# An antibody against a bacterial PepSY domain-containing protein

We began with an antibody Fv modelled against a helix and the adjoining loop of a bacterial PepSY domain-containing protein. Every structure and outcome here came from computation, with nothing measured at the bench.

Our target: MKAFRFFIVATLVSLSTASIADDDAKIEAAKQAAAETCMTEALERYDSATAISEARKYNKSGMRGYYVDFKVGKNNKKVRCIAQKNGKILITSK

Our starting design: VH: EVQLVQSGAEVKKPGASVKVSCKASGFISTLLAYHWVRQRPGQGLEWIGWIFPQPGRTMFDPKFQGKARITVDASISTAYLELSRLRSDDTAVYYCSRQNFAYWGQGTLVTVSS VL: AVVMTQTPLSLPVTLGQPASISCKSSQSLSDSFGDYYLNWFQQRPGQSPKRLIYLVSDRSSGVPDRFSGSGSGTDFTLKISRVEAEDLGVYYCWQRSGNLYTFGQGTKLEIK

The two are predicted to dock like this:
């Protein structure tokens, strides 16, 4: 009876924590990829770029993915880069 | 200190292929695109295509589709332009460029003659 | 495909005088929300191209302030307020629309 309860608790906790940790790692990897893609695209359009936000989920106007905010160029213009799940990159004024 | 160094001049016969290299150093990001640009004698600049080193995605001007291939070896920071089925009107200087064309290679003359 | 048309193709000038080069696109370049991806390049004889201007009006590092860019929509202009001998060469406009890139045919700046 003690061994059976011990086995059930250990199994459930192990499966739950492993599954949650795997999902969190995938999200952080996707955020990192979006940030790198957005920095690259910002540098391809402007001579300088500095990220001013972390990568965050974006789900508006039929676009799904992540966004990062930047200061770009000589005048530190604020822009938002949206790295969409379909691979498209949109940079828009803030 | 930021540099793009291209391979030396090439002389080819019609129907052959050529592969031009562009080695990058000193850039703030290894992920920046490489662009290839052609300039025929006495003519203007023509964009050929680009490659983003990761994941290696390419895009070409339609007139170079199927004519040009662009590749990258990220381990040595080098991009390549390959042109196939060369013709005499492929004689040109070929440039690589990076970071919104802020930096240019020295150019590689490819001469196609019989 | 976007076509970039430069005028004039040849521009003889007197040193110390202003010069102006026009670049027109076959369609609006407003791919981004308010930004135009339009650059100007200078190519001196025997040299690689050099970027002068990006984003219509922003000078690249080390470019003298006698060079300026302006425009919107389909019409863009490069101006040199006072032409110097080192300014001789060919000038190209350039655009990006989506993932495709186009140069103008070039304007040769030459001294009278």
């Amino acid at each position: 009876m003690k061994a059976f309860r011990f086995f059930i608790v250990a199994t459930l906790v192990s499966l739950s924590t492993a599954s949650i940790a795997d999902d969190d790692a995938k999200i952080e990897a996707a955020k990192q990829a979006a940030a790198e893609t957005c920095m690259t695209e910002a540098l391809e359009r402007y001579d300088s770029a500095t990220a001013i936000s972390e990568a965050r989920k974006y789900n508006k106007s039929g676009m799904r993915g992540y966004y990062v905010d930047f200061k770009v160029g000589k005048n530190n213009k604020k822009v938002r880069c949206i790295a969409q799940k379909n691979g498209k990159i949109l940079i828009t004024s803030k | 200190e930021v540099q793009l160094v291209q391979s030396g001049a090439e002389v080819k016969k019609p129907g052959a292929s050529v592969k031009v290299s562009c080695k990058a150093s000193g850039f703030i990001s290894t992920l920046l695109a490489y662009h290839w640009v052609r300039q025929r004698p006495g003519q203007g600049l023509e964009w050929i295509g680009w490659i983003f080193p990761q994941p290696g995605r390419t895009m070409f001007d339609p007139k170079f589709q199927g004519k040009a291939r662009i590749t990258v070896d990220a381990s040595i920071s080098t991009a390549y332009l390959e042109l196939s089925r060369l013709r005499s009107d492929d004689t040109a200087v070929y440039y690589c460029s990076r970071q919104n064309f802020a930096y240019w290679g020295q150019g590689t003359l490819v001469t196609v003659s019989s | 495909a976007v076509v970039m048309t430069q005028t004039p193709l040849s521009l003889p000038v007197t040193l110390g005088q202003p010069a102006s080069i026009s670049c027109k696109s076959s369609q609006s370049l407003s791919d981004s929300f308010g930004d135009y991806y339009l650059n100007w390049f200078q190519q001196r004889p025997g040299q690689s191209p050099k970027r002068l201007i990006y984003l219509v009006s922003d000078r690249s590092s080390g470019v003298p302030d006698r060079f300026s860019g302006s425009g919107s929509g389909t019409d863009f202009t490069l101006k040199i307020s006072r032409v110097e001998a080192e300014d001789l060469g060919v000038y190209y406009c350039w655009q990006r629309s989506g993932n495709l890139y186009t140069f103008g045919q070039g304007t040769k700046l030459e001294i009278k």

With each chain numbered sequentially, heavy Leu31, Leu32 and Phe52 lay along the target helix, between Thr40 and Glu44. The light chain covered target Arg45 and Tyr46, flanked by salt bridges from light Arg96 to target Glu41 and from light Arg51 to target Asp47. Each mutant was made from the best design so far, the baseline, and compared with it.

## 1. Light Asp35Asn

Light Asp35 hydrogen-bonded to target Tyr46 and formed a salt bridge with target Lys77. Predicted binding was diminished by Asp35Asn, and the baseline stayed. No reliable pose emerged, but asparagine keeps the shape without the charge, so the charge probably mattered.

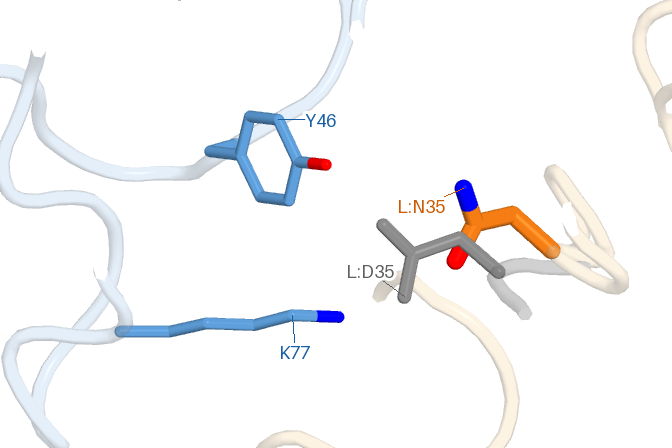
Light Asp35Asn near target Tyr46 and Lys77, with the old side chain gray, the new one orange and target residues blue. Here and below, any dashes link polar atoms that lie close in one sampled model; the discussion ignores those that don't recur across predictions.

## 2. Light Tyr37Leu

Light Tyr37 lay against target Arg45 and hydrogen-bonded to it. Tyr37Leu was predicted to enhance affinity and became the baseline. Leucine kept the packing, while heavy Leu31 reached target Glu36 and heavy His35 bonded to target Glu44. A smaller aliphatic group may have let the antibody settle closer.

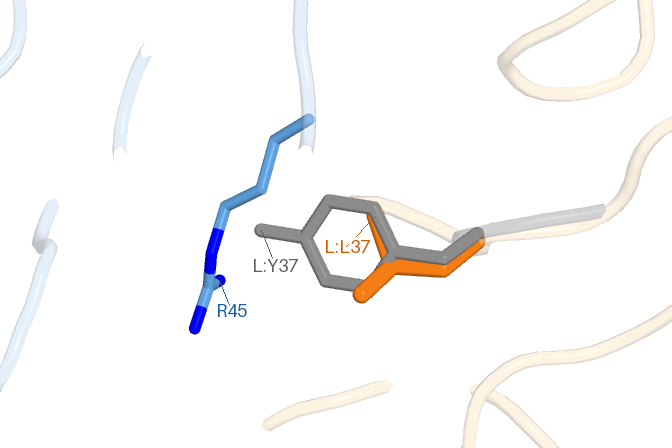
Light Tyr37Leu beside target Arg45, with the old binder laid onto the new pose.

## 3. Heavy Ala33Leu and Phe52Tyr

Heavy Ala33 bonded through its backbone to target Glu44, and heavy Phe52 rested on target Thr40 and Glu44. What the pair produced was tighter modelled binding, so both were kept. Leucine now leaned on Glu44, and tyrosine held Thr40 while hydrogen-bonding to target Glu41. Either the added bulk or the hydroxyl could have helped.

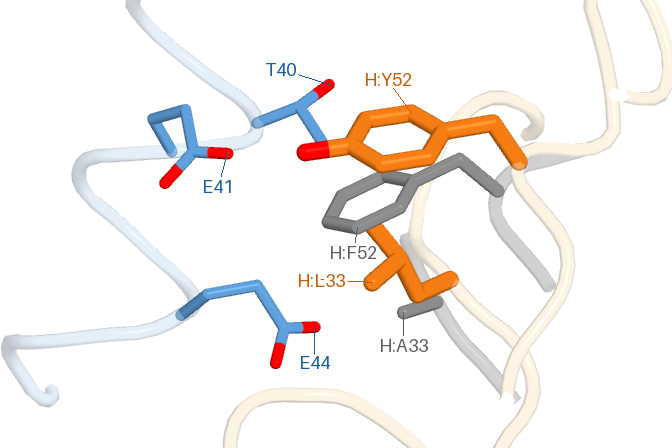
Heavy Ala33Leu and Phe52Tyr with target Thr40, Glu41 and Glu44.

## 4. Light Phe33Ser

Here we examined light Phe33Ser, where the ring had been touching target Ile91. Computed binding was enhanced, and serine was carried forward. It hydrogen-bonded to target Tyr46, while its backbone bonded to target Lys77, Ser93 and the main chain of Ile91. Removing the ring probably let this loop approach the target strand.

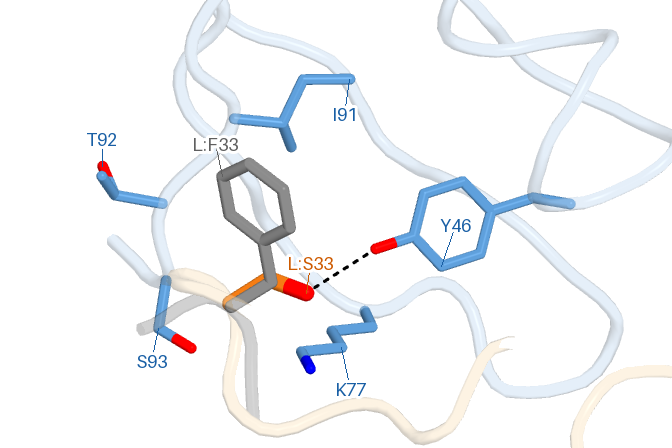
Light Phe33Ser among target Tyr46, Lys77, Ile91, Thr92 and Ser93, with the old binder overlaid.

## 5. Light Asp31Tyr and Leu37Val

Both light residues met target Arg45, Asp31 through a salt bridge and Leu37 through packing. The mutant was roughly affinity-neutral in the prediction and was set aside. Tyrosine covered target Arg45, Leu90 and Ile91 and bonded to the Ile91 backbone, while valine only grazed Arg45. Gains and losses may have cancelled.

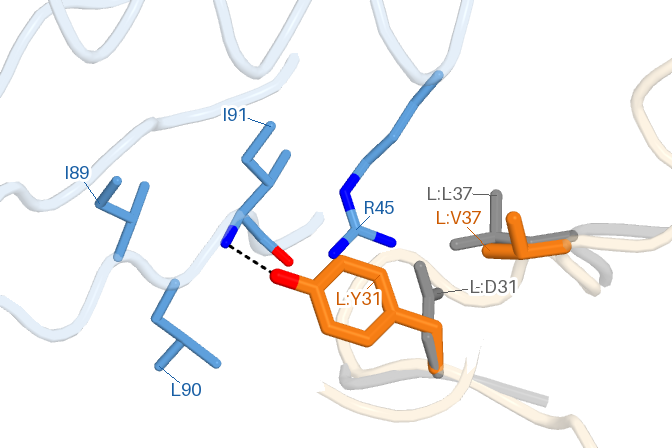
Light Asp31Tyr and Leu37Val near target Arg45, Ile89, Leu90 and Ile91.

## 6. Light Ser33Arg

Light Ser33 sat against the target strand at Ile91 and bonded to target Tyr46. What Ser33Arg produced was weaker predicted binding, so serine stayed. Arginine merely brushed the strand, the hydrogen bonds vanished, and neighbouring light Ser32 lost its hold. Like phenylalanine, arginine was presumably too bulky here.

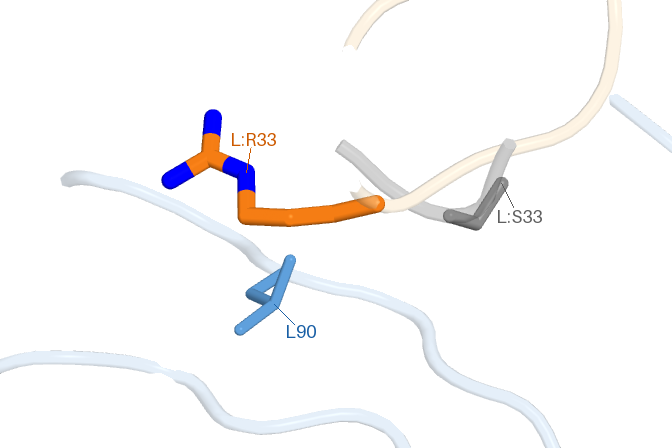
Light Ser33Arg near target Leu90, with the old binder overlaid.

## 7. Heavy Ser29Ala and Leu32Arg, light Leu55Asp and Arg96Lys

Heavy Ser29 had no lasting contact, but heavy Leu32 touched target Leu43, light Leu55 touched target Tyr46, and light Arg96 paired with target Glu41. Modelled binding was greatly diminished by these mutations, and none was kept. No trustworthy pose remained. Putting charges into hydrophobic contacts was a plausible cause, though we could not single out any mutation.

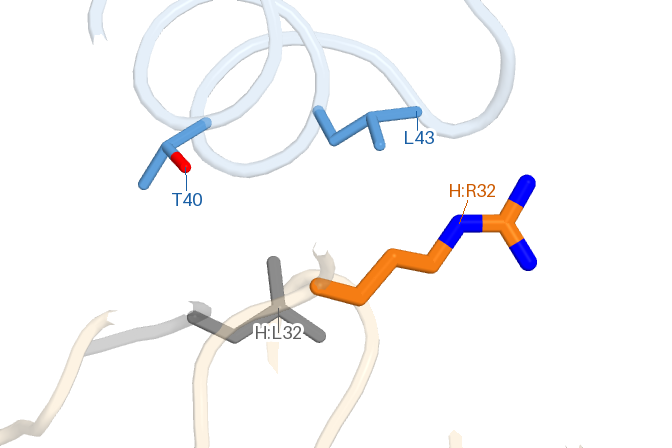
Heavy Leu32Arg near target Thr40 and Leu43.

## 8. Light Arg59Asp

Light Arg59 hydrogen-bonded through its backbone to target Lys74. Arg59Asp was computed to be about affinity-neutral, leaving the baseline in place. Aspartate hardly reached Lys74, which suggested that this contact contributed little.

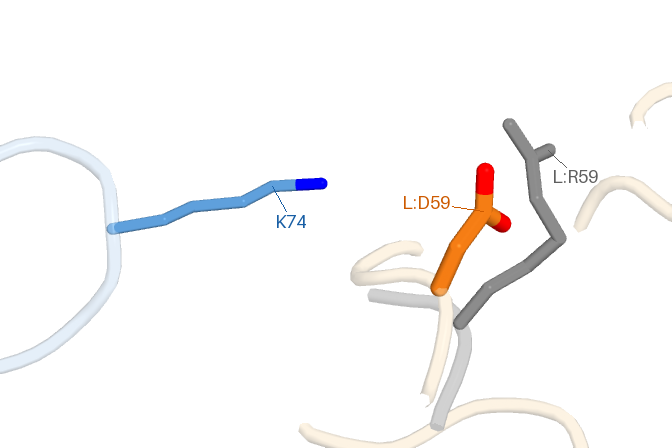
Light Arg59Asp beside target Lys74.

## 9. Heavy Leu31Ile and Tyr103Arg

Heavy Leu31 rested on target Glu36, while heavy Tyr103 had no stable target partner. The pair left predicted binding essentially unaltered and was dropped. Isoleucine touched target Met39 and bonded through its backbone to target Thr40, perhaps offsetting a lost contact between heavy Ile28 and target Leu43. Arginine found no partner either.

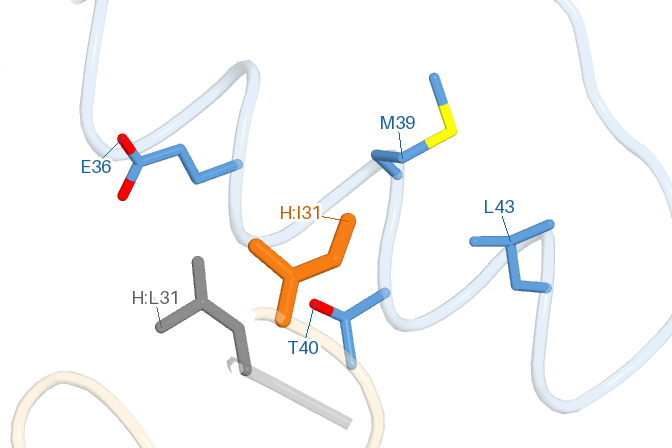
Heavy Leu31Ile with target Glu36, Met39, Thr40 and Leu43.

## 10. Heavy Ile28Thr

Next came heavy Ile28Thr, at a residue lying against target Leu43. Expected binding was largely unaffected, so isoleucine stayed. Threonine lost that contact, while light Asp58 met target Lys74. The Ile28 packing therefore seemed dispensable.

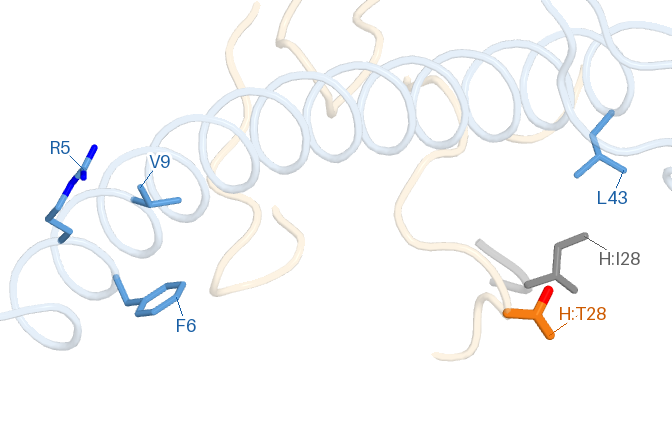
Heavy Ile28Thr with target Arg5, Phe6, Val9 and Leu43.

## 11. Heavy Leu31Asn and Pro55Ser, light Ser30Ala and Tyr101Arg

Of these residues, only heavy Leu31 consistently touched the target, at Glu36. The mutant was affinity-enhancing in the prediction and became the baseline. In a shifted pose, heavy Asn31 bonded to the backbone of target Ala49, heavy Ser55 bonded to target Glu36, and light Arg101 formed a salt bridge with target Glu44. Heavy Trp50 also engaged Glu44, while light Ala30 stayed clear. Polar partners probably suited this acidic helix, although the credit belonged to the set.

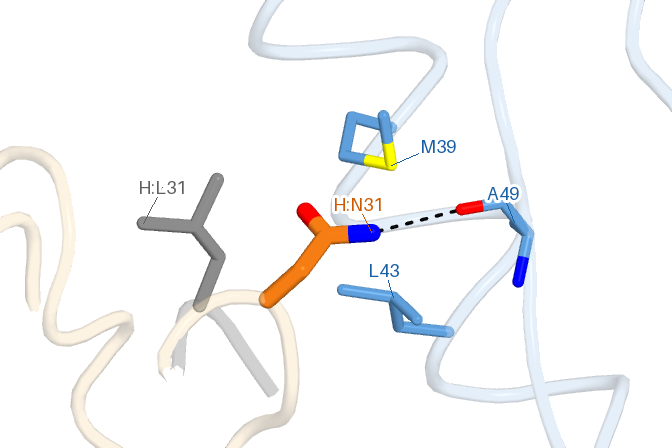
Heavy Leu31Asn near target Met39, Leu43 and Ala49, with the old binder overlaid.

## 12. Heavy Asn31Phe, light Arg96Tyr

Heavy Asn31 contacted target Met39 and the Ala49 backbone, and light Arg96 now bridged target Glu41 and Glu44. What these mutations produced was weaker computed binding, and we kept neither. The pose moved, with phenylalanine on target Glu36, Met39 and Thr40, and tyrosine on target Arg45. That packing apparently could not replace the lost salt bridges and hydrogen bonds.

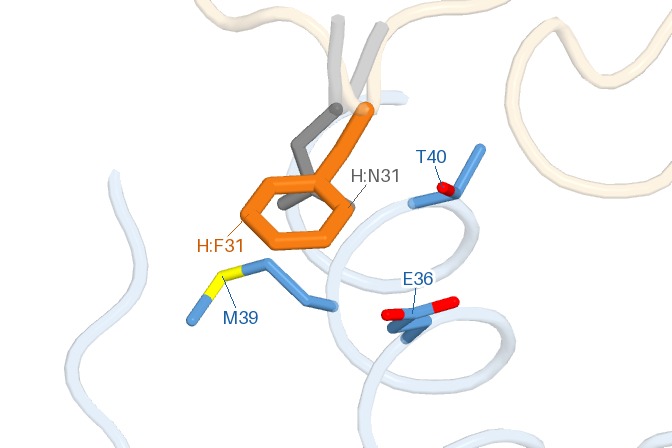
Heavy Asn31Phe against target Glu36, Met39 and Thr40, with the old binder overlaid.

## 13. Heavy Ser55Arg

Heavy Ser55 hydrogen-bonded to target Glu36. Predicted binding was much the same with Ser55Arg, so serine remained. Arginine lay against Glu36 without forming a salt bridge, perhaps an even trade for the hydrogen bond.

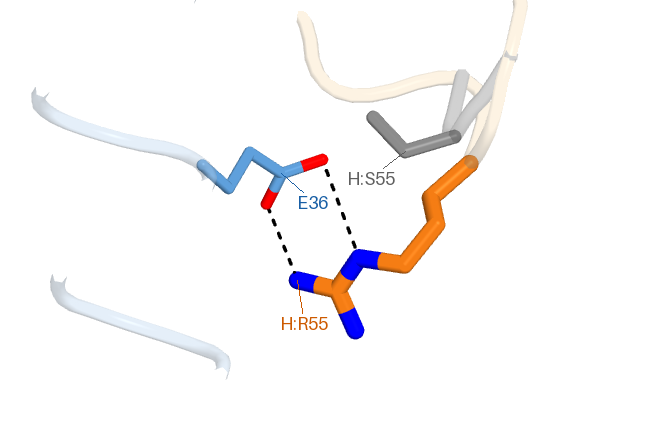
Heavy Ser55Arg beside target Glu36.

## 14. Heavy Gln99Gly, light Leu37Ile

Heavy Gln99 pressed against target Asp47, and light Leu37 against target Arg45. Together the mutations were predicted to enhance affinity, giving a new baseline. Glycine scarcely touched the target, and isoleucine stayed on Arg45. Heavy Asn100 gained packing on Arg45 and heavy Arg57 paired with target Glu36, although light Asp35 lost a salt bridge to Arg45. Extra room from glycine or a better fit from isoleucine might explain the gain.

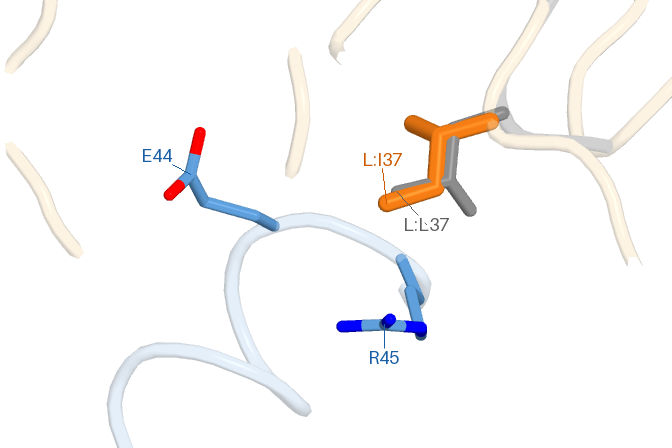
Light Leu37Ile near target Glu44 and Arg45.

## 15. Heavy Asn100Arg, light Asp31Gln

Heavy Asn100 nestled against target Arg45 and Tyr46, bonding to the Arg45 backbone, while light Asp31 paired with that arginine's charge. What this mutant produced was far weaker modelled binding, and it was discarded. The new arginine bridged to target Asp47, but glutamine hardly met Arg45, and heavy Asn31, Leu32 and Arg57 lost contacts. Because light Asp31 had been replaced earlier without net cost, crowding by arginine was a possible, unproven cause.

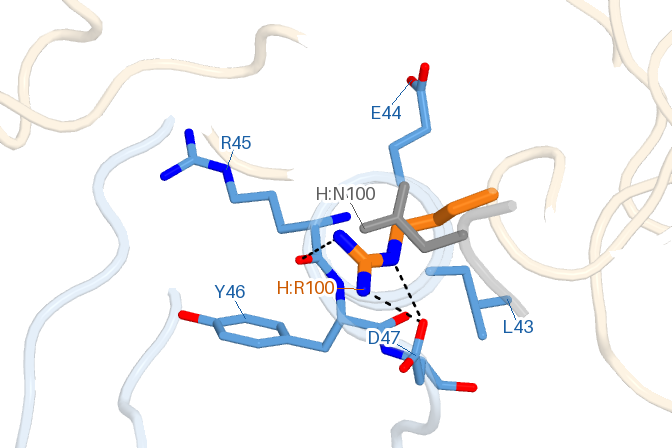
Heavy Asn100Arg with target Leu43, Glu44, Arg45, Tyr46 and Asp47.

## What this target wants from a binder

The best design was mutant 14, predicted to bind far better than the start. It carried heavy Leu31Asn, Ala33Leu, Phe52Tyr, Pro55Ser and Gln99Gly, with light Ser30Ala, Phe33Ser, Tyr37Ile and Tyr101Arg.

Our final design: VH: EVQLVQSGAEVKKPGASVKVSCKASGFISTNLLYHWVRQRPGQGLEWIGWIYPQSGRTMFDPKFQGKARITVDASISTAYLELSRLRSDDTAVYYCSRGNFAYWGQGTLVTVSS VL: AVVMTQTPLSLPVTLGQPASISCKSSQSLADSSGDYILNWFQQRPGQSPKRLIYLVSDRSSGVPDRFSGSGSGTDFTLKISRVEAEDLGVYYCWQRSGNLRTFGQGTKLEIK

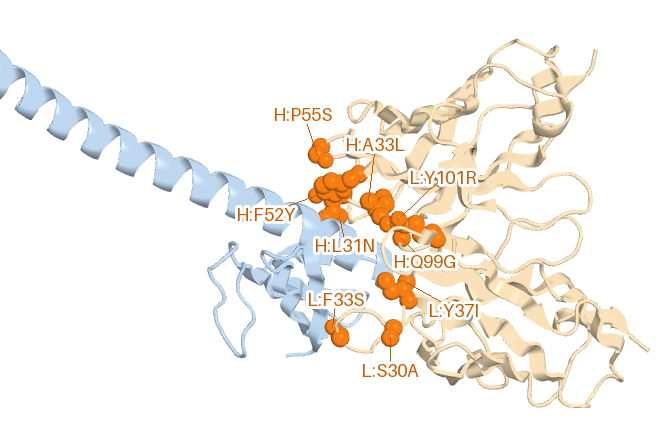
The whole final complex, with the target pale blue, the binder pale orange and the mutated side chains as orange spheres.

So what did the predictions favor? First came matching charges: heavy Arg57 for target Glu36, light Arg96 for target Glu41 and Glu44, light Arg101 for Glu44, and light Arg51 for target Asp47. Target Arg45 took an acid, light Asp31, together with aliphatic packing from light Ile37 and Leu55.

Along the target helix, they favored aromatic heavy Trp50 and Tyr52 around Thr40, with heavy Leu33 on Leu43. Where the target offered backbone, compact polar residues served well: heavy Asn31 at Ala49, heavy Asn100 at Arg45, and light Ser33 at Ile91.

The predictions argued against bulk at light position 33 and, in the starting design, against neutralizing light Asp35. Less certainly, since these came in combinations, they disfavored charges at heavy Leu32 and light Leu55, replacing light Arg96, and enlarging heavy Asn100.